The target is a pyrin domain-containing protein from Characoidei, a group of fishes, and the stretch used here may be just one domain of it. Pyrin domains are small helical bundles best known for bringing proteins together in inflammasome signalling.

Target sequence: MTTICKVLIDILDDLTGKDFKRFKWYMTDGKLNDIKSIARSKLENTSVEETVDLMIDQYKQDAGEVAEKILKNMEQNNLAEQLKNKLSEGTK

The binder is a minibinder of 83 residues, and the design everything begins from is this one.

Starting design: SEYEASALNDFENILYLLKYRAAKRKKKKPSAKDVRKDIRAAKRMFKRRAKRYKGKSAKAAKLLKRYKRMVLRLLKRRLKAAQ

Predicted starting complex, target first:
């Protein structure tokens, strides 16, 4: 079982619908300058699991770092910390 | 090979995503409509991954197609049982 896939699903499933849409918005062009964007049309109306699928496809081993950066930009520091801790447990 | 290990990881990720979809429904048994949605999702997931190997590793592409057939066979059996 892939640890990063499970961790991302758990974290994103805890977001409200508004926050989930904002999370996806940060992955679109022009929002964060140090990540490769995902086309807005690909992210439109995606579920949590579809979004995680796209993130792992696009970012591969960096998907966890990308998610953490987005959560920090959203002021979701508790979730960013939870994600970091869960990834640390799975990669040790 | 690096590509073959990646194809196995893709397979494991897809299995987990499909398991999550089923659990999210909070149903004892899926309807035929639910299973048809899962089949479409699985096809999209495998199609997305197939691009990684096209022109890179014929062996990995072949493995991914084999994994796709395994998953679709399982889901089609579930569809028949739900009808």
């Amino acid at each position: 079982m892939t640890t990063i896939c499970k961790v991302l699903i758990d974290i994103l499933d805890d977001l409200t619908g508004k926050d989930f849409k904002r999370f996806k918005w940060y992955m679109t062009d022009g929002k964060l300058n140090d990540i490769k964007s995902i086309a807005r049309s690909k992210l439109e109306n995606t579920s949590v699991e579809e979004t995680v699928d796209l993130m792992i496809d696009q970012y591969k081993q960096d998907a966890g770092e990308v998610a953490e950066k987005i959560l920090k930009n959203m002021e979701q520091n508790n979730l960013a910390e939870q994600l970091k801790n869960k990834l640390s447990e799975g990669t040790k | 090979s690096e590509y073959e290990a990646s194809a196995l990881n893709d397979f494991e990720n897809i299995l987990y995503l499909l398991k999550y979809r089923a659990a999210k429904r909070k149903k004892k048994k899926p309807s035929a409509k639910d299973v048809r949605k899962d089949i479409r999702a699985a096809k999209r997931m495998f199609k997305r991954r197939a691009k990684r190997y096209k022109g890179k590793s014929a062996k990995a592409a072949k493995l991914l197609k084999r994994y796709k057939r395994m998953v679709l066979r399982l889901l089609k059996r579930r569809l028949k049982a739900a009808q």

Everything said below about shape, contact or ranking comes out of a computer model, and none of it has been tested at the bench.

How does the starting design sit on the target? In its modelled pose, two binder helices lie against a strongly acidic patch of the target. From helix 1, the binder's Tyr16, Leu17 and Tyr20 pack around the target's Cys5, Lys6, Ile9, Asp13, Glu49 and Asp53, and Tyr20 also hydrogen-bonds to Asp13. Arg21 and Lys24, on the same helix, form salt bridges with Glu49. Helix 2 is mostly basic: Arg44 pairs with the target's Glu50, Arg48 and Arg49 with Asp53, and Arg52 with Asp57. Arg52 also hydrogen-bonds to the backbone of Ile56. There is some strain too, since binder Lys51 lies near target Lys42 and binder Arg52 near target Lys60, positive beside positive. Each candidate below changes one residue of the current lead, which at first is this starting design.

What happens when Glu12, on helix 1, becomes phenylalanine, the substitution E12F? It is predicted to be harmless: the candidate ranks about level with the starting design, which remains the current lead. Glu12 has only a marginal contact with the target's Thr2, and Phe12 finds no lasting contact at all. The salt bridge from binder Lys24 to target Glu49 also drops out of the model, yet the ranking hardly moves. The likely reason for the small effect is that residue 12 has little to do with the target in either form.

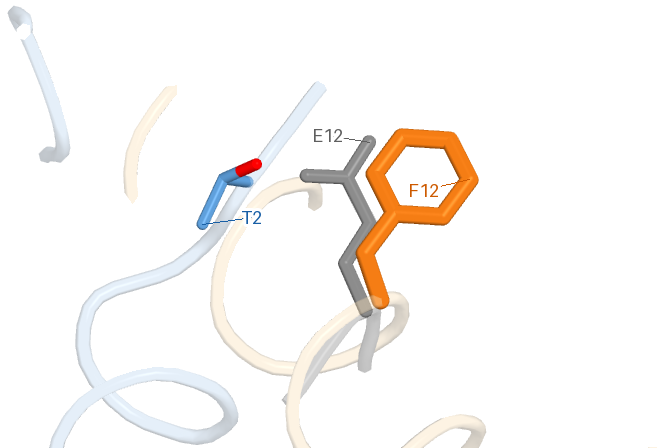
Close-up of E12F beside the target's Thr2, with the old side chain in gray, the new one in orange and the target residue in blue. Dashes in these pictures mark polar contacts in a single prediction; only those that persist from model to model count as bonds in the text.

Arg49 lies on helix 2. How does the design fare with tyrosine there, as R49Y? This candidate is a poorer predicted binder, so the starting design stays the current lead. Arg49 makes a salt bridge with the target's Asp53. The model gives no trustworthy placement for the tyrosine variant, so its new contacts cannot be read. A reasonable inference is that tyrosine, which carries no positive charge, cannot replace the ion pair with an acidic residue.

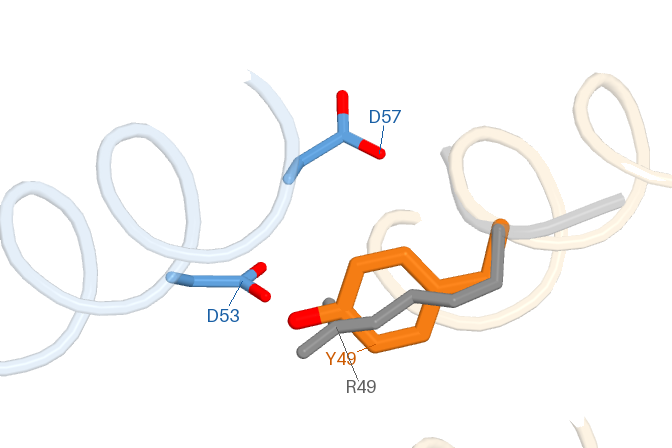
Close-up of R49Y, with the variant laid onto the earlier design's pose, near the target's Asp53 and Asp57.

Would phenylalanine serve in place of Leu17 on helix 1, the substitution L17F? The candidate scores below the current lead, which does not change. Leu17 packs on the target's Cys5, Glu49 and Asp53, in the middle of the helix 1 contacts. Both side chains are greasy, so lost hydrophobicity is not the obvious problem; the greater bulk of phenylalanine may be. That remains a guess, because the variant's pose is too uncertain to show where the ring would go.

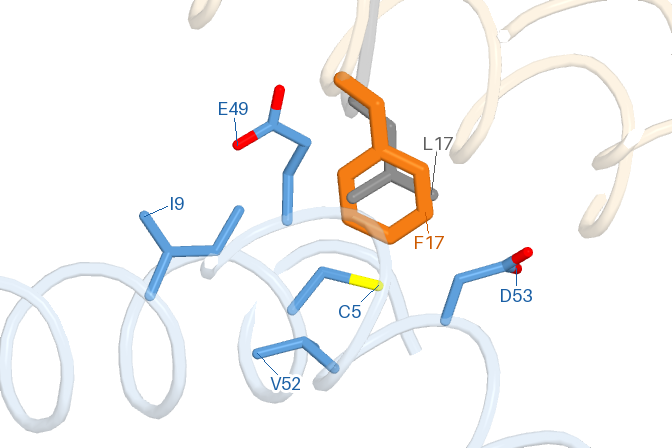
Close-up of L17F with the target's Cys5, Ile9, Glu49, Val52 and Asp53.

What does a tryptophan do at residue 45 of helix 2, where the current lead has methionine? M45W is predicted to be harmful, and the starting design is kept. Met45 has only a slight contact with the target's Asp53, so there is little for the substitution to lose directly. Tryptophan is much larger, and its size may be hard to accommodate here, but the model does not place this variant reliably enough to confirm it.

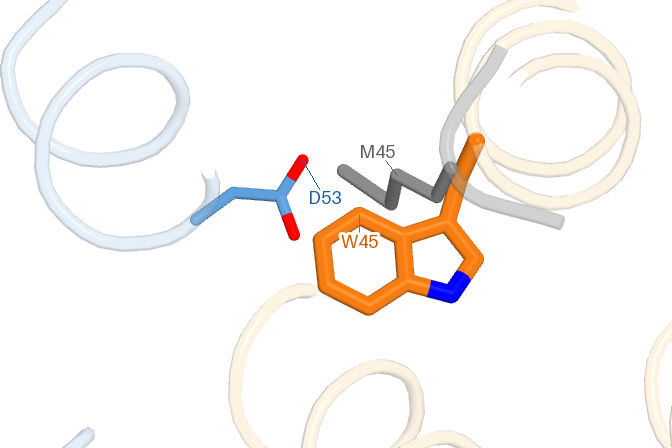
Close-up of M45W near the target's Asp53.

Much of this target site is acidic. So what does one more arginine do on helix 1, replacing Tyr16 as Y16R? It makes a poorer predicted binder, and the current lead stands. The local surroundings differ from the site as a whole: Tyr16 packs on the target's Lys6 and Ile9, one basic residue and one greasy one. An arginine here would probably meet like charge at Lys6 while giving up the aromatic ring. Again, the variant's own pose is not dependable, so this reasoning rests on what the tyrosine does.

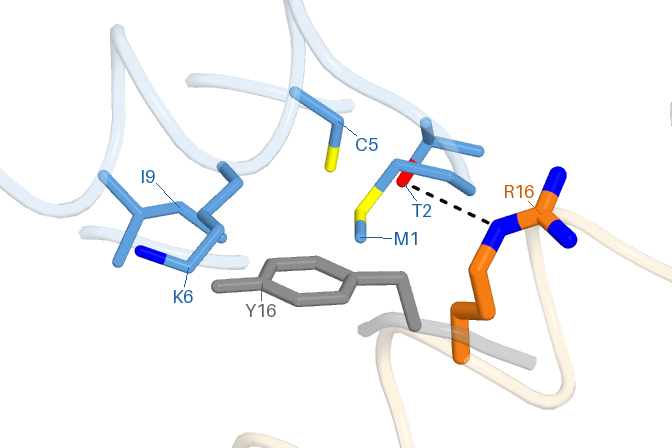
Close-up of Y16R with the target's Met1, Thr2, Cys5, Lys6 and Ile9.

Ala41 sits on helix 2 and has no lasting contact with the target. What follows if it becomes phenylalanine, as A41F? This candidate scores far above the starting design and becomes the current lead. Phe41 now packs on the target's Glu49 and Glu50, where the alanine touches nothing. The likely gain is simply contact area, from a large side chain at a position that had been idle. Other contacts appear alongside it: the binder's Asn13 packs on Cys5, and Met45 packs on Asp53. How much these add cannot be separated out.

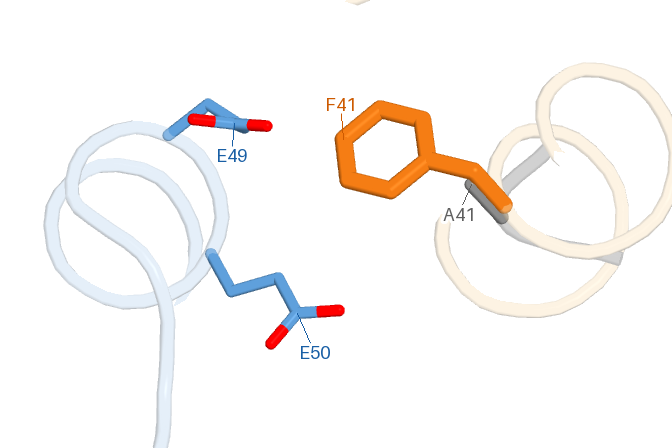
Close-up of A41F with the target's Glu49 and Glu50.

With Phe41 carried forward, can histidine take the place of Arg48 on helix 2, the substitution R48H? It is a far poorer predicted binder, and the A41F design remains the current lead. Arg48 does two jobs, forming a salt bridge with the target's Asp53 and packing on Leu54 and Asp57. Histidine is shorter and often uncharged near neutral pH, so it probably serves the acidic partner less well. No reliable pose is available to show what it does instead.

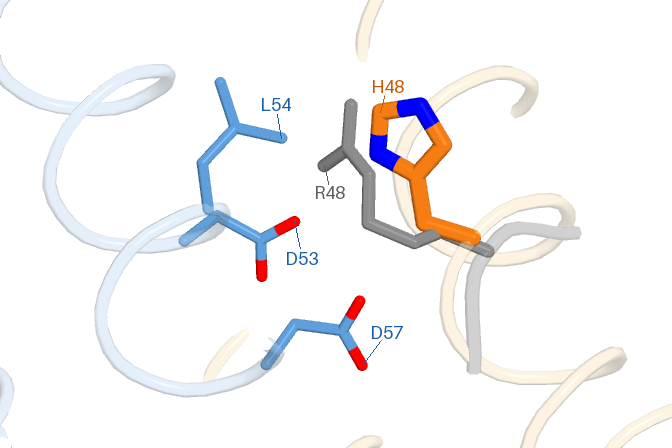
Close-up of R48H with the target's Asp53, Leu54 and Asp57.

Residue 17 comes up again, now with histidine, as L17H. How does this candidate compare? It scores far below the current lead, which is unchanged. In this lead, Leu17 packs on the target's Ile9 as well as Cys5, Glu49 and Asp53. Histidine is more polar than leucine and so is probably a weaker partner for the greasy part of that surface. Phenylalanine, greasy but bulkier, also ranks below leucine here, which hints that both the size and the greasiness of leucine matter. Neither variant has a pose firm enough to settle the point.

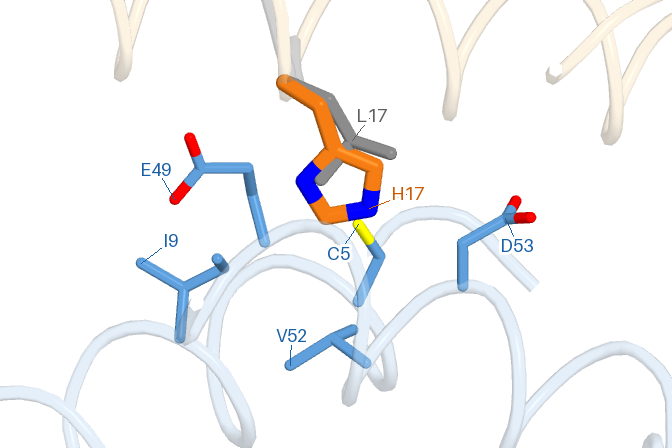
Close-up of L17H, with the variant laid onto the earlier design's pose, near the target's Cys5, Ile9, Glu49, Val52 and Asp53.

What if Tyr20, on helix 1, is cut down to valine, as Y20V? The substitution is predicted to be very harmful, and the A41F design is retained. Here the contacts can be compared. Tyr20 packs on the target's Ile9, Asp13 and Glu49 and hydrogen-bonds to Asp13, whereas Val20 keeps only the packing on Glu49. Nearby, the binder's Tyr16 gains packing on Cys5 and Lys24 picks up a salt bridge with Asp13, but these do not rescue the ranking. The probable cause is the loss of both the ring and its hydroxyl, since valine is small and cannot hydrogen-bond through its side chain.

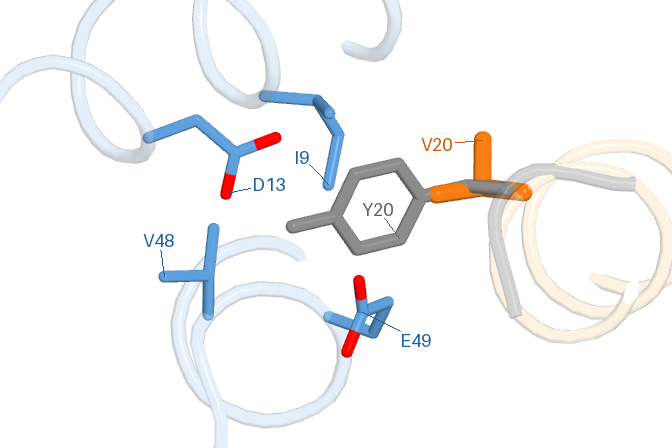
Close-up of Y20V with the target's Ile9, Asp13, Val48 and Glu49.

Asn13 of helix 1 packs on the target's Cys5. Does a longer, greasier methionine, as N13M, do better or worse? Far worse, according to the ranking, so the current lead holds. The contacts do not explain this. Met13 keeps Cys5 and adds Asp53 and Ile56, and the binder's Tyr16 gains Cys5 as well. The only listed loss is Leu17's packing on Ile9, which seems small next to the size of the drop. The case is a useful caution that a longer list of contacts need not mean a better predicted binder.

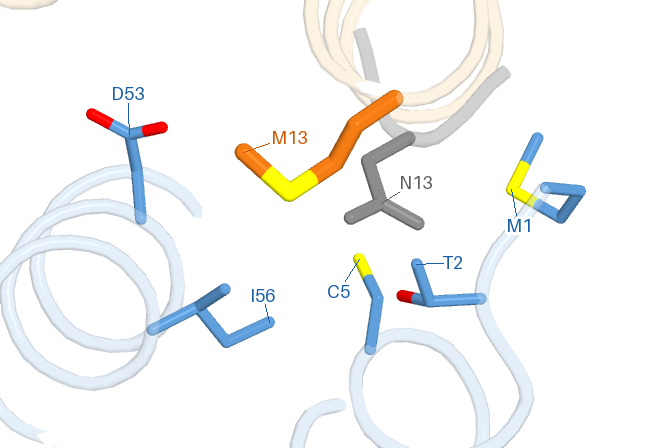
Close-up of N13M with the target's Met1, Thr2, Cys5, Asp53 and Ile56.

How does the interface respond when Lys24, on helix 1, gives way to tyrosine, the substitution K24Y? The candidate ranks far below the current lead and is not carried forward. Lys24 holds a salt bridge with the target's Glu49, and a neutral tyrosine cannot form one. That lost charge is the likeliest reason, though the model offers no dependable view of where Tyr24 ends up.

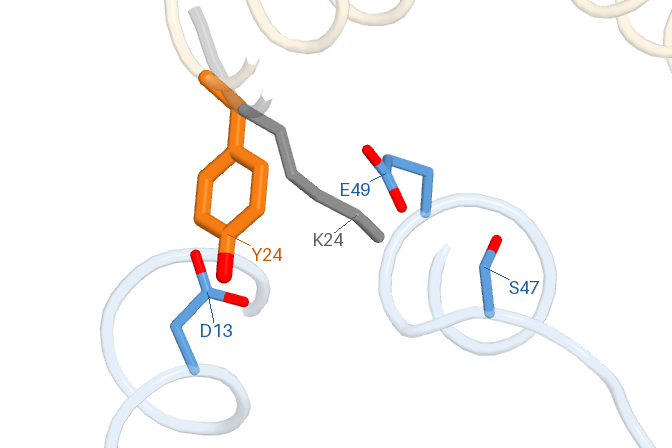
Close-up of K24Y with the target's Asp13, Ser47 and Glu49.

If histidine is one test of Arg48, valine is another. Where does R48V land? It too is a far poorer predicted binder, leaving the lead as it is. The salt bridge with the target's Asp53 and the packing on Leu54 and Asp57 are again at stake. Valine is greasy but short and neutral, so it presumably cannot answer the acidic residues. Its placement is uncertain, as with histidine, and both results fit a need for arginine's length and positive charge.

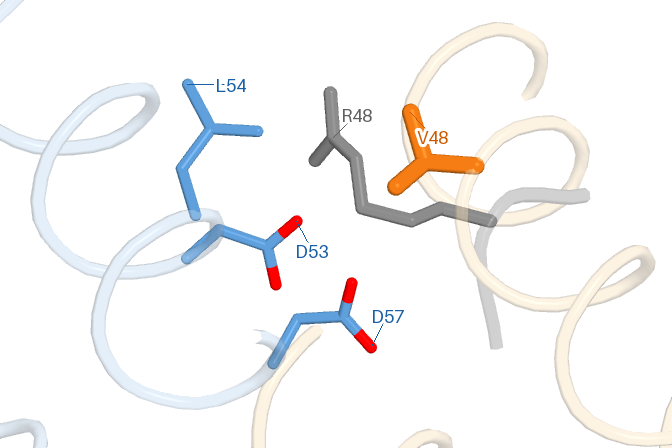
Close-up of R48V with the target's Asp53, Leu54 and Asp57.

Arg21, on helix 1, packs on the target's Glu49 and forms a salt bridge with it. What is the effect of trimming it to alanine, as R21A? The candidate is a far better predicted binder and becomes the current lead, now carrying R21A/A41F. This happens even though a salt bridge disappears; Ala21 keeps only packing on Glu49. Elsewhere, the binder's Leu17 gains packing on Val52, and Arg52 gains a hydrogen bond to the backbone of Ile56. One possible reason is that the small side chain eases crowding, while Lys24 still supplies a positive charge to Glu49. The contacts alone do not account for so large a gain.

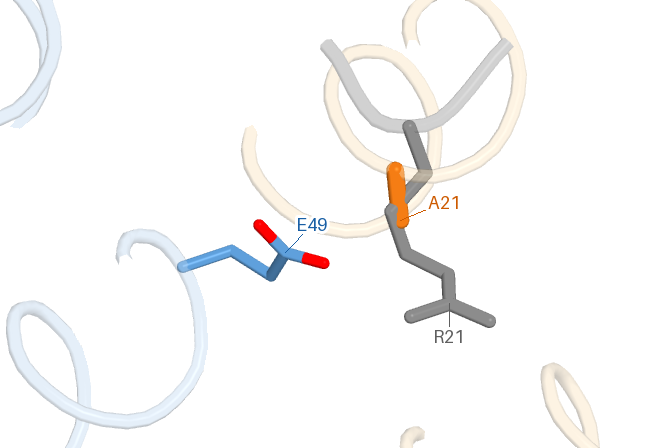
Close-up of R21A with the target's Glu49.

In this new lead, Arg49 of helix 2 reaches both Asp53 and Asp57 of the target. What does valine do there, as R49V? It scores far below the lead, which stays in place. Arg49 makes salt bridges with both acids and packs on Asp57, while Val49 has no lasting contact. The change also spreads: the binder's Asn13 loses Thr2 and Cys5, and Arg48 loses a salt bridge with Glu50. A new hydrogen bond from Glu12 to Thr2 and packing of Tyr20 on Val48 do not make up for it. Loss of positive charge is the simplest explanation, and it fits the tyrosine variant at this position as well.

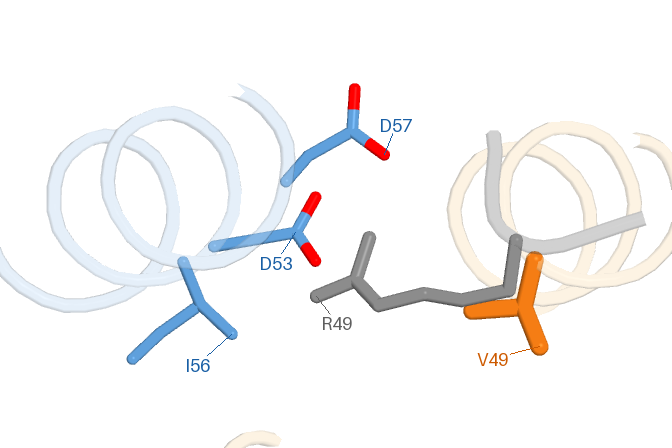
Close-up of R49V with the target's Asp53, Ile56 and Asp57.

Does it matter which basic residue sits at position 44 of helix 2? The substitution R44K, arginine to lysine, tests this. It makes next to no difference to the predicted ranking, and the current lead is kept. Arg44 forms a salt bridge with the target's Glu50, and so does Lys44. The charge is preserved, which is probably why the result is so even.

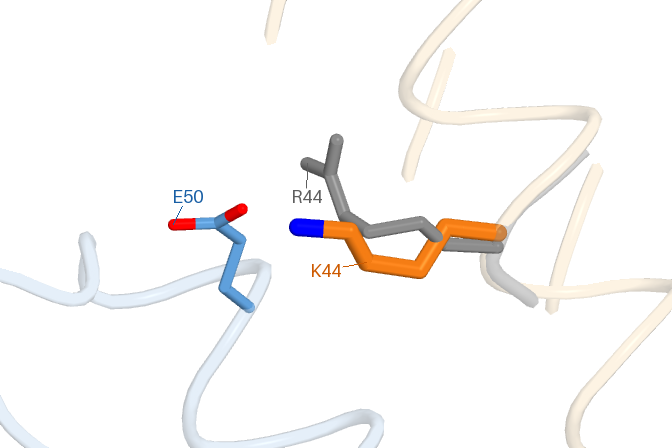
Close-up of R44K with the target's Glu50.

What becomes of the current lead if Phe41 is returned to alanine, as F41A, with Ala21 left in place? The candidate is a far poorer predicted binder, and the lead keeps its phenylalanine. Phe41 packs on the target's Glu49 and Glu50; Ala41 has no lasting contact. Because only this residue differs, the drop can be assigned to position 41. It mirrors the earlier gain from A41F, so the benefit of the large ring appears both with Arg21 and with Ala21 in the design.

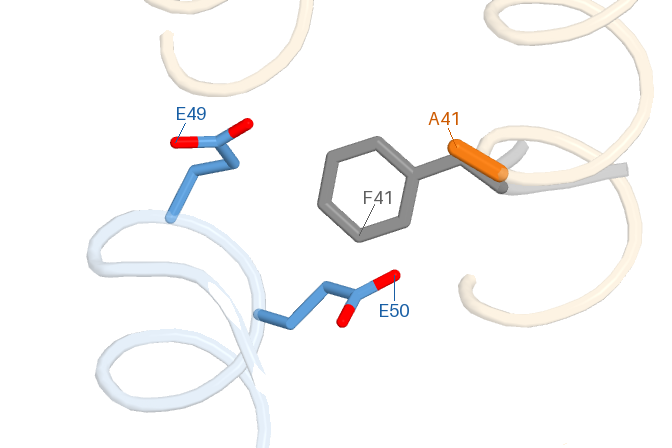
Close-up of F41A with the target's Glu49 and Glu50.

The overall best is therefore the design carrying R21A/A41F, which ranks far above the starting design.

Final design: SEYEASALNDFENILYLLKYAAAKRKKKKPSAKDVRKDIRFAKRMFKRRAKRYKGKSAKAAKLLKRYKRMVLRLLKRRLKAAQ

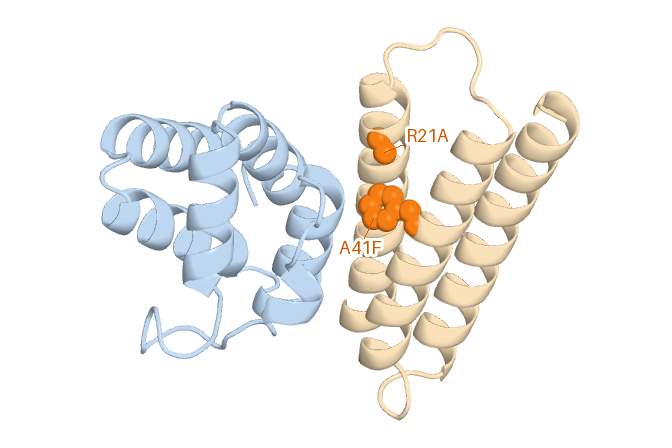
The whole final complex, with the target in pale blue, the binder in pale orange and the side chains that differ from the start shown as orange spheres.

What, then, does this target want from a binder? The predictions favor two helices with distinct roles. On helix 1, Leu17 and Tyr20 carry the centre: a medium-sized greasy side chain at 17, where both a bulkier ring and a polar one rank lower, and at 20 a tyrosine that can pack and hydrogen-bond to the target's Asp13. Tyr16 suits the area around Lys6 and Ile9, where an added positive charge is disfavored. Asn13 is better left alone than made into methionine, for reasons the contacts do not reveal.

On helix 2, positive charge matters most. Arginine is favored at 48 and 49, facing the target's Glu50, Asp53 and Asp57, and every neutral or weakly basic replacement tried there ranks lower. Position 44 also faces an acid, and lysine serves there as well as arginine. Lys24 on helix 1 plays a similar part opposite Glu49.

More charge is not always better, however: at 21, alanine is strongly preferred to arginine. Added bulk depends on the place as well, with phenylalanine at 41 strongly favored, tryptophan at 45 disfavored and phenylalanine at 12 making little difference. The predictions thus favor keeping the basic residues that face acids, filling idle positions that can reach the target, and avoiding neutral side chains where a salt bridge is already doing the work.